# Side-chain changes in a minibinder against a CopC domain-containing protein

The binder covered a methionine-rich patch of β-strands, bordered by lysine-bearing loops, on a CopC domain-containing protein from Sphingomonadaceae. All structures and effects described here were computed, and none was measured.

Target sequence: MPRTKFFRLTLAAAATLAATPLFAHPSLVTAKPAANATVAPTNKIDLVFDEKIMPANTRMQLMMTSMPGMAGHAPMKMPMSVMMGKDGKSVMVMMKKPLTTGGYELRWMASGDDKEVVSGKYAFKVK

Starting binder sequence: QDQPFLALQGVTDPAELDRAVRDFADAVLEDARREDGEGPPTEEELAASREEMRRIVEEFLAAQQ

Here is the predicted structure of the unmutated complex.
């Protein structure tokens, strides 16, 4: 009976060490519109991450969370497209038309070279 | 239904870049018209969209330098 003797305990300790970032990466460094900002109508959102992100694991979703006169309405998914730059850190989210007055939430998923997917979100308003 | 997506990382050949930008512009316009319940874009609309998308991509890339 071949035995992988007790080396598994050492491996478990090593895996714990490798998986201990205090802040999840990749992390969103810059956003325009910024979190909690109120901005004029815009048809783009510019994002910069702190490291290169994998295109295959990058997803963006823009939700309209409120509009004038529509209390209690469920969030609406906004049509959009995504462009990732050659630096692998810059992302532009584009809409065909400028966003209308309301509250918005950008939701994102991304992974670095470790291929673990991290997600985040932030909100802004359009006046 | 996946959002139109253009990744420029690793694209070094100008002809490949041109094709990627053209295909992305077409996908963006077609997706927008589908969301609005409209028919497919005309050739003139496609050409205009491709020209504008090239400008947007050039500005985006220039901003990263």
């Amino acid at each position: 009976m071949p035995r992988t003797k007790f080396f598994r305990l050492t491996l478990a300790a090593a895996a714990t060490l490798a998986a201990t970032p205090l802040f999840a990466h990749p992390s969103l460094v810059t956003a325009k519109p910024a979190a909690n900002a109120t901005v004029a109508p815009t048809n783009k959102i510019d994002l910069v991450f702190d490291e290169k992100i994998m295109p295959a694991n990058t997803r963006m979703q823009l939700m309209m969370t409120s509009m004038p006169g529509m209390a209690g309405h469920a969030p609406m998914k906004m049509p959009m497209s995504v462009m990732m730059g050659k630096d692998g850190k810059s992302v532009m989210v584009m809409m065909k038309k400028p966003l209308t007055t309301g509250g918005y939430e950008l939701r994102w998923m991304a992974s670095g070279d470790d291929k673990e997917v991290v997600s985040g979100k932030y909100a802004f308003k359009v006046k | 239904q996946d959002q139109p997506f253009l990744a420029l990382q690793g694209v070094t050949d100008p002809a490949e870049l041109d094709r990627a930008v053209r295909d992305f512009a077409d996908a963006v316009l077609e997706d927008a018209r589908r969301e609005d319940g409209e028919g497919p874009p005309t050739e003139e609309e496609l050409a205009a969209s491709r020209e504008e998308m090239r400008r947007i991509v050039e500005e985006f890339l220039a901003a990263q330098q």

The 65-residue binder laid a short strand alongside the target, with P4, L6 and L8 forming backbone hydrogen bonds to target V82 and M84. Binder F24, on the first helix, and F60, on the second, covered target M83 and its neighbours. Every change below was made in the binder.

## 1. A7Y and M53W

With A7Y and M53W, the candidate was predicted to bind far more weakly than the starting design, which remained the current lead. Strand residue Y7 added contact with target M84 and helix residue W53 with target M83, while binder F24 lost target M94. Crowding was plausible, but neither change was isolated.

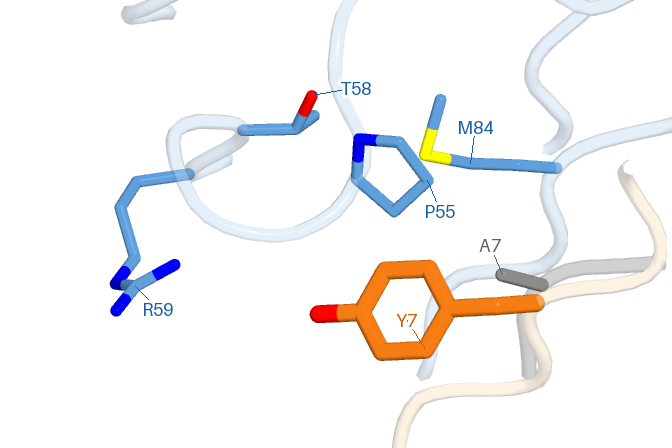
A7Y, with the old side chain gray, the new one orange, and target P55, T58, R59 and M84 blue. Here and below, any dashes link polar atoms that lie close in one sampled model; the text goes by what most predictions agree on, which may be fewer bonds.

## 2. Q3F

Q3F gave a better predicted binder and was carried forward. This loop position lost its hydrogen bond to the target M60 backbone but stayed against target M60, M80 and V82, a nonpolar patch that may suit a phenyl ring. Nearby, binder Q1 gained a hydrogen bond to the target T58 backbone, and D2 a salt bridge with target K77.

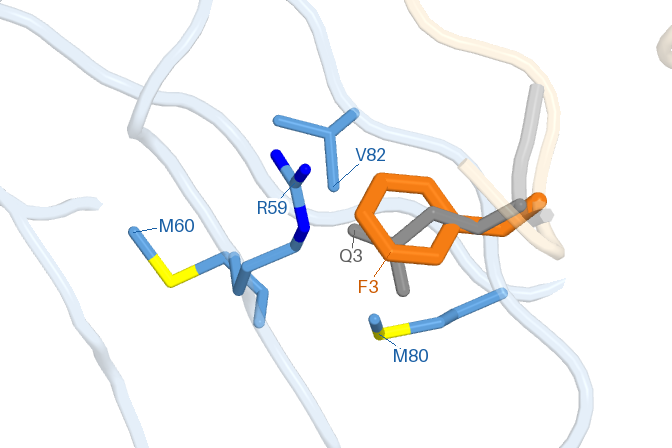
Q3F beside target R59, M60, M80 and V82.

## 3. F3K

F3K was predicted to be tolerated, without benefit, so F3 stayed. The lysine retained contact with target M80 but sat near the like charge of target K77, and binder D2 lost its salt bridge. These contacts did not explain the neutral result, which suggested that an aromatic ring was optional here.

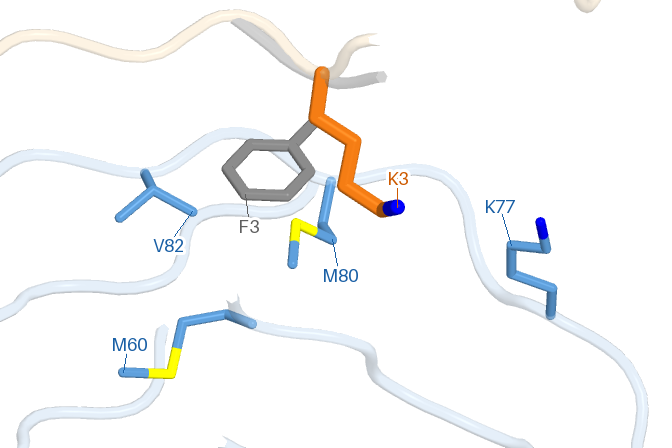
F3K beside target M60, K77, M80 and V82.

## 4. A7L and L61K

Combining A7L and L61K left predicted binding about the same, and neither was kept. L7 reached target M84 as well as P55, whereas K61, on the second helix, lost the leucine's contact with target K86. Binder Q9 picked up that lysine and F5 left target P55, so gains and losses may have cancelled.

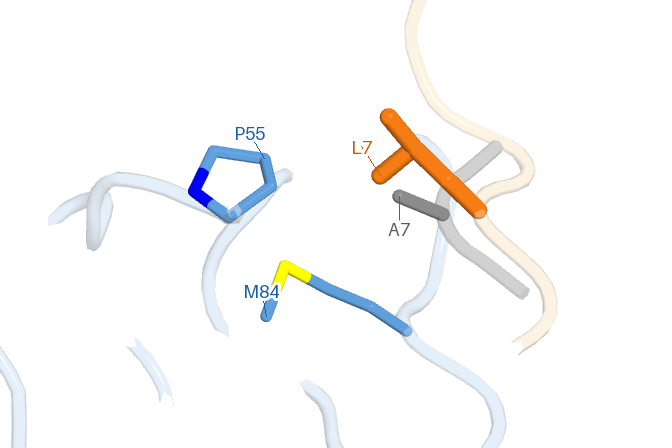
A7L near target P55 and M84.

## 5. F5M and F60W

The candidate carrying F5M and F60W was predicted to bind more tightly and became the current lead. Strand residue M5 kept target P55, T58 and M84 but lost V82. W60 touched the same target stretches as phenylalanine, M83–G85 and S90–M92, perhaps covering them more fully with its larger ring. Neither change could be credited alone.

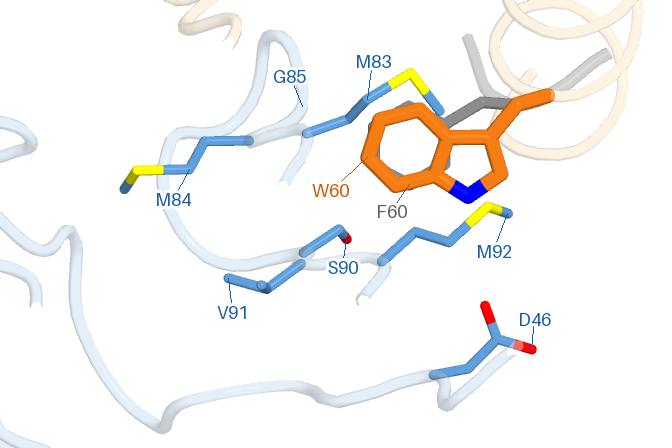
F60W against target M83–G85 and S90–M92.

## 6. F24M and W60F

F24M with W60F was predicted to be severely damaging, and the pair was dropped. The binder could not be placed reliably on the target, leaving no contacts to compare. Because earlier designs had accommodated F60, the likelier cause was removal of the F24 ring from target S81–M83 and M94.

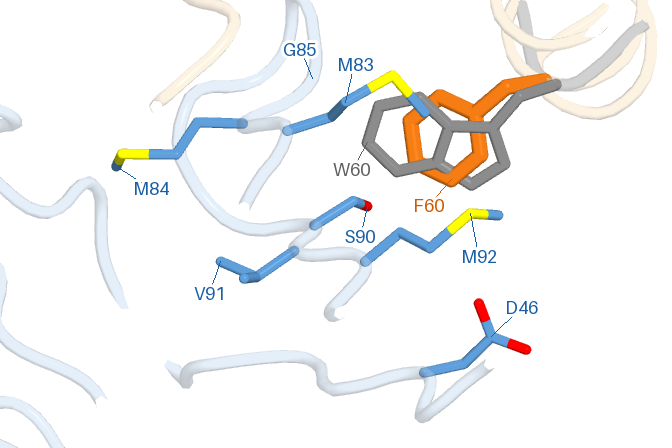
W60F, laid onto the earlier design's pose, near target M83–G85 and S90–M92.

## 7. D2I and L8V

The predicted effect of D2I and L8V was strongly negative, and the current lead stood. Isoleucine removed the loop's salt bridge with target K77. V8 kept the backbone hydrogen bond to target M84 and touched target G85 as well as K86. The lost charge pair or valine's branching near the backbone could have been responsible.

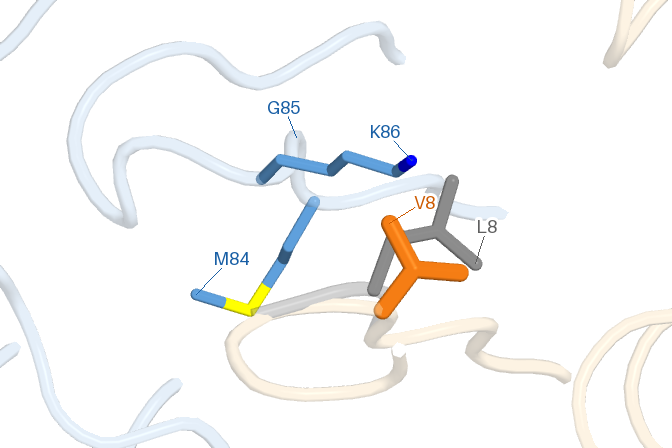
L8V alongside target M84, G85 and K86.

## 8. L6I and Q64T

L6I and Q64T made little difference to predicted binding and were not retained. I6 preserved the strand's hydrogen bonds and its contact with target M83, as might be expected from a nonpolar residue of equal size. Near the end of the second helix, T64 rested against target S90, which glutamine had only grazed.

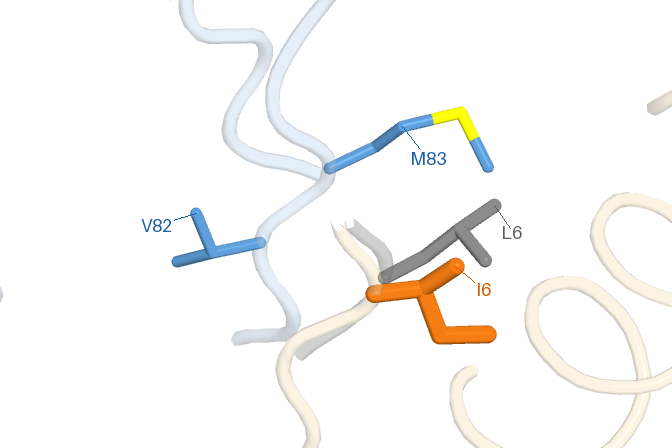
L6I next to target V82 and M83.

## 9. L6E and F24E

Introducing L6E and F24E produced a far poorer predicted binder, which was set aside. No dependable bound arrangement emerged. Both original side chains had lain against target M83, and burying negative charges around that nonpolar residue was probably costly.

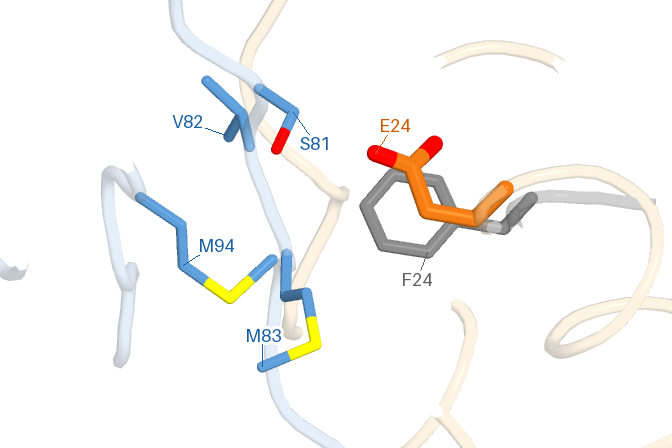
F24E, superimposed on the earlier design's pose, with target S81–M83 and M94.

## 10. F24W

F24W alone was predicted to weaken binding greatly, so F24 remained. Tryptophan formed a hydrogen bond to the target V82 backbone and still touched target S81 and M94, but lost the packing against V82 and M83. The larger ring apparently could not settle where phenylalanine had.

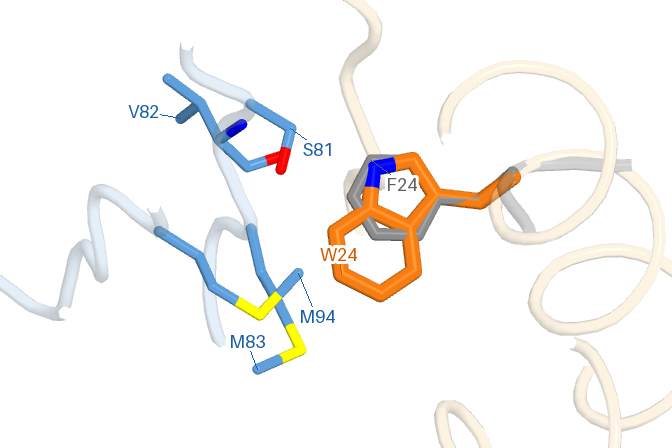
F24W against target S81, V82, M83 and M94.

## 11. Q9H and L61Q

Together, Q9H and L61Q were predicted to be advantageous, and both entered the current lead. Loop residue Q9 had touched only target G88; histidine also reached target K52 and hydrogen-bonded to the K86 backbone. Q61 merely brushed target K86, where leucine had rested. The added loop contacts offered one explanation, although the changes were not separated.

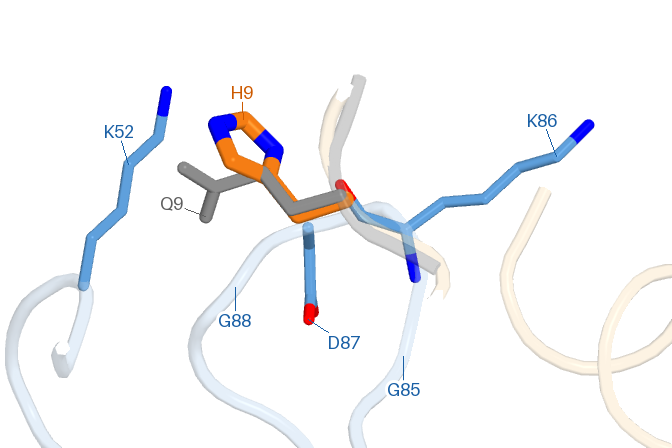
Q9H among target K52 and G85–G88.

## 12. A32R and W60L

With A32R and W60L, the candidate was predicted to bind much more weakly and was discarded. L60 retained only target M83 from the broad patch that tryptophan had covered. R32, on the first helix, still touched target K96 but brought a positive charge to it. Lost coverage seemed the likelier cause, though repulsion may have contributed.

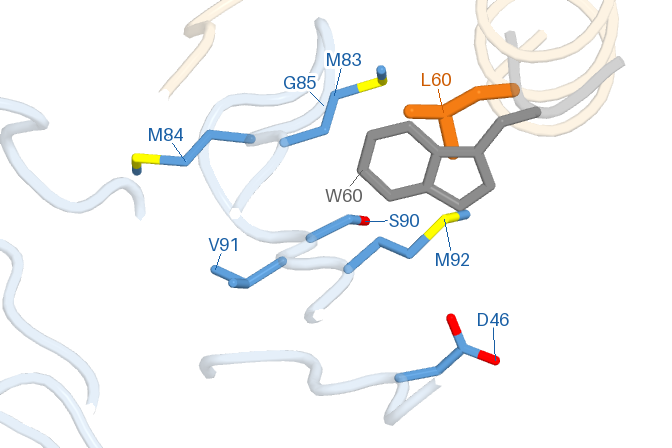
W60L facing target M83–G85 and S90–M92.

## 13. H9S and W60F

The predicted effect of H9S and W60F was roughly neutral, leaving the current lead in place. S9 touched target K86 but lacked histidine's hydrogen bond and its reach to target K52 and G88. F60 covered the same target residues as tryptophan. Thus neither H9 nor W60 appeared essential, cautioning against crediting them alone for the earlier gains.

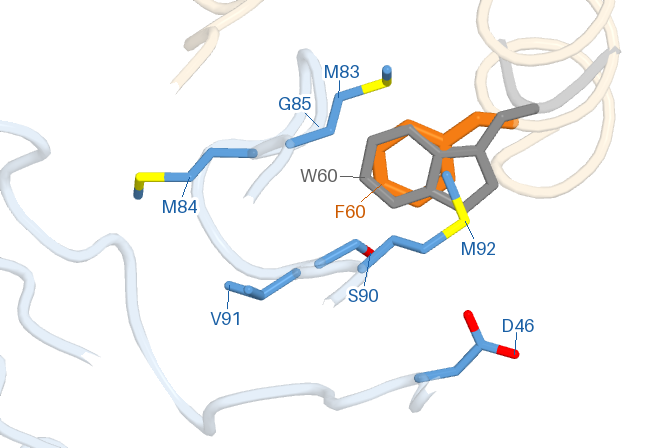
W60F over target M83–G85 and S90–M92.

## 14. F24Y

F24Y made a poorer predicted binder and was not adopted. Tyrosine kept all of phenylalanine's partners and added hydrogen bonds to target S81 and the V82 backbone, so the contacts alone did not explain the decline. Those bonds may not have repaid the cost of stripping water from the hydroxyl group.

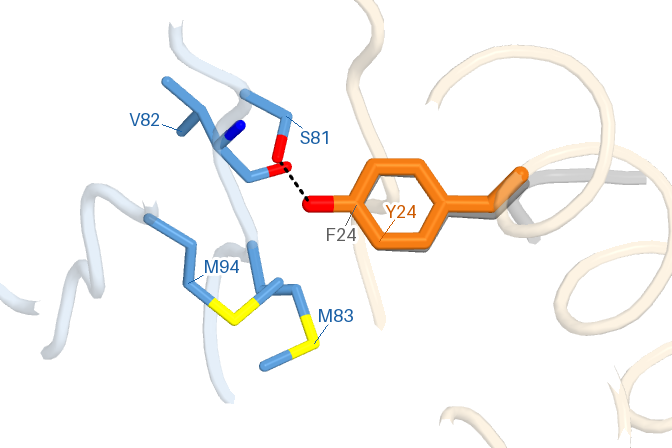
F24Y beside target S81, V82, M83 and M94.

## 15. P4H

P4H was predicted to be damaging, and proline stayed. Histidine maintained the backbone hydrogen bond with target V82 but lost contact with target S81, while binder D2 lost its salt bridge. Proline's rigid ring may have held the loop in shape as it entered the strand.

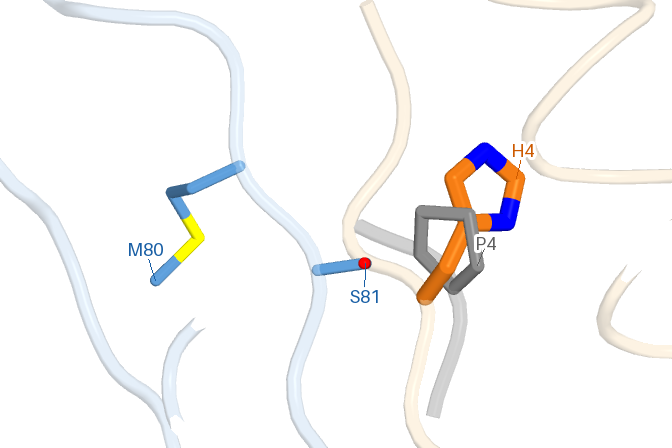
P4H near target M80 and S81.

## 16. Q1E and A7W

Predicted binding fell sharply with Q1E and A7W, and neither was kept. Binder position 1 made only glancing contact before and after, W7 added target M84 to P55, and the salt bridge from binder D2 to target K77 disappeared. As with A7Y, a bulky ring may have been hard to accommodate, but neither aromatic was tested alone.

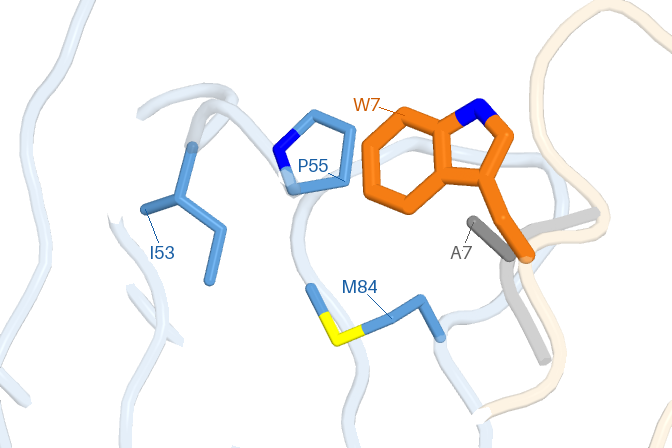
A7W beside target I53, P55 and M84.

## 17. L6Y

L6Y had a strongly negative predicted effect, so L6 was retained. Leucine had paired with the target strand and lain against target M83, whereas the tyrosine candidate had no credible placement. Given the tolerance for isoleucine, tyrosine was probably too large or too polar for this site.

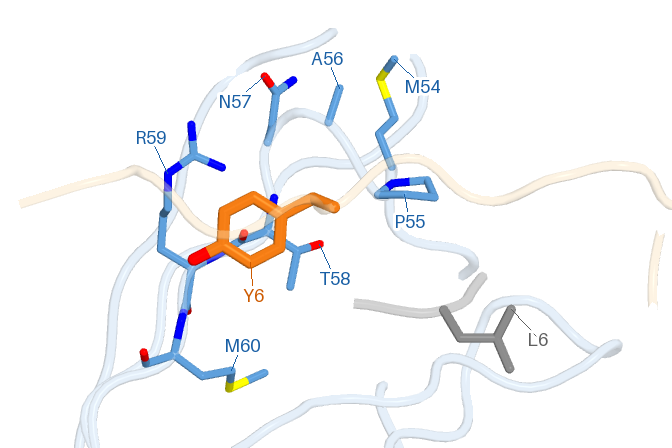
L6Y, overlaid on the earlier design's pose, with target M54–M60.

## 18. H9W

The H9W candidate was predicted to bind more weakly and did not replace the current lead. Tryptophan touched target M54, P55, K86 and G88 but gave up target K52 and the hydrogen bond to the K86 backbone. Serine had lacked those same interactions in a neutral candidate, so bulk seemed the more likely problem.

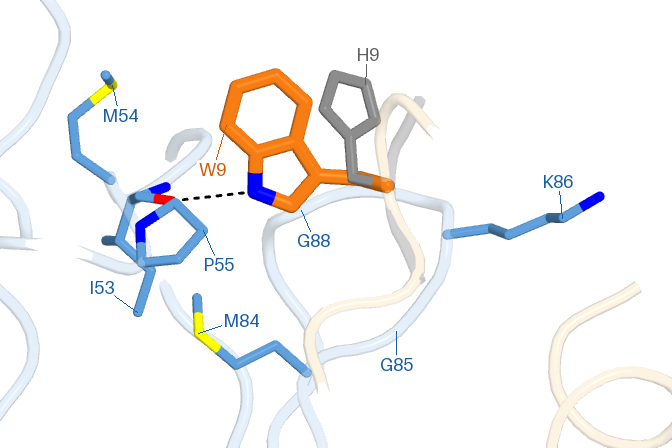
H9W among target M54, P55, K86 and G88.

## The final design

Candidate 11 was the best overall and a far better predicted binder than the starting design, with a confidently modelled interface. It carried Q3F, F5M, Q9H, F60W and L61Q.

Final binder sequence: QDFPMLALHGVTDPAELDRAVRDFADAVLEDARREDGEGPPTEEELAASREEMRRIVEEWQAAQQ

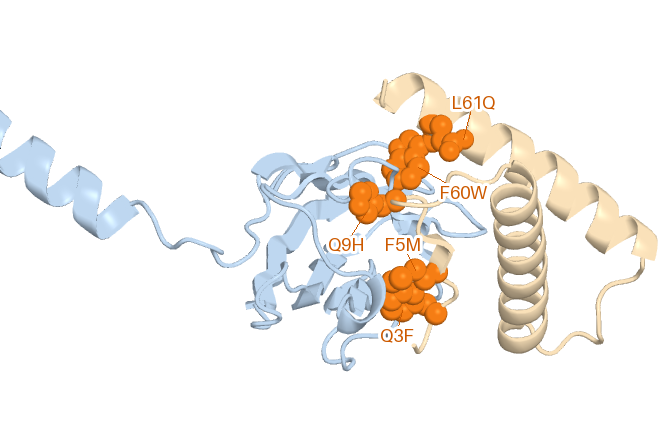
The whole final complex, with the target pale blue, the binder pale orange and side chains that differ from the start as orange spheres.

## What the predictions favored

The modelled interface rested on backbone pairing from binder positions 4, 6 and 8 to target V82 and M84, together with nonpolar side chains surrounding target M83. In the binder, the predictions favored proline at 4, leucine or isoleucine at 6, phenylalanine at 24, and tryptophan or phenylalanine at 60.

The binder's edges were more permissive: position 3 accepted phenylalanine or lysine, and position 9 histidine or serine. Support for D2, M5, L8 and Q61 came only from paired changes.

The predictions argued against replacing binder F24, even with another aromatic, and against tyrosine at 6 or tryptophan at 9. Paired changes also warned against charges facing target M83, large rings at 7 and leucine at 60. At the centre of this site, a close nonpolar fit appeared to matter more than extra hydrogen bonds.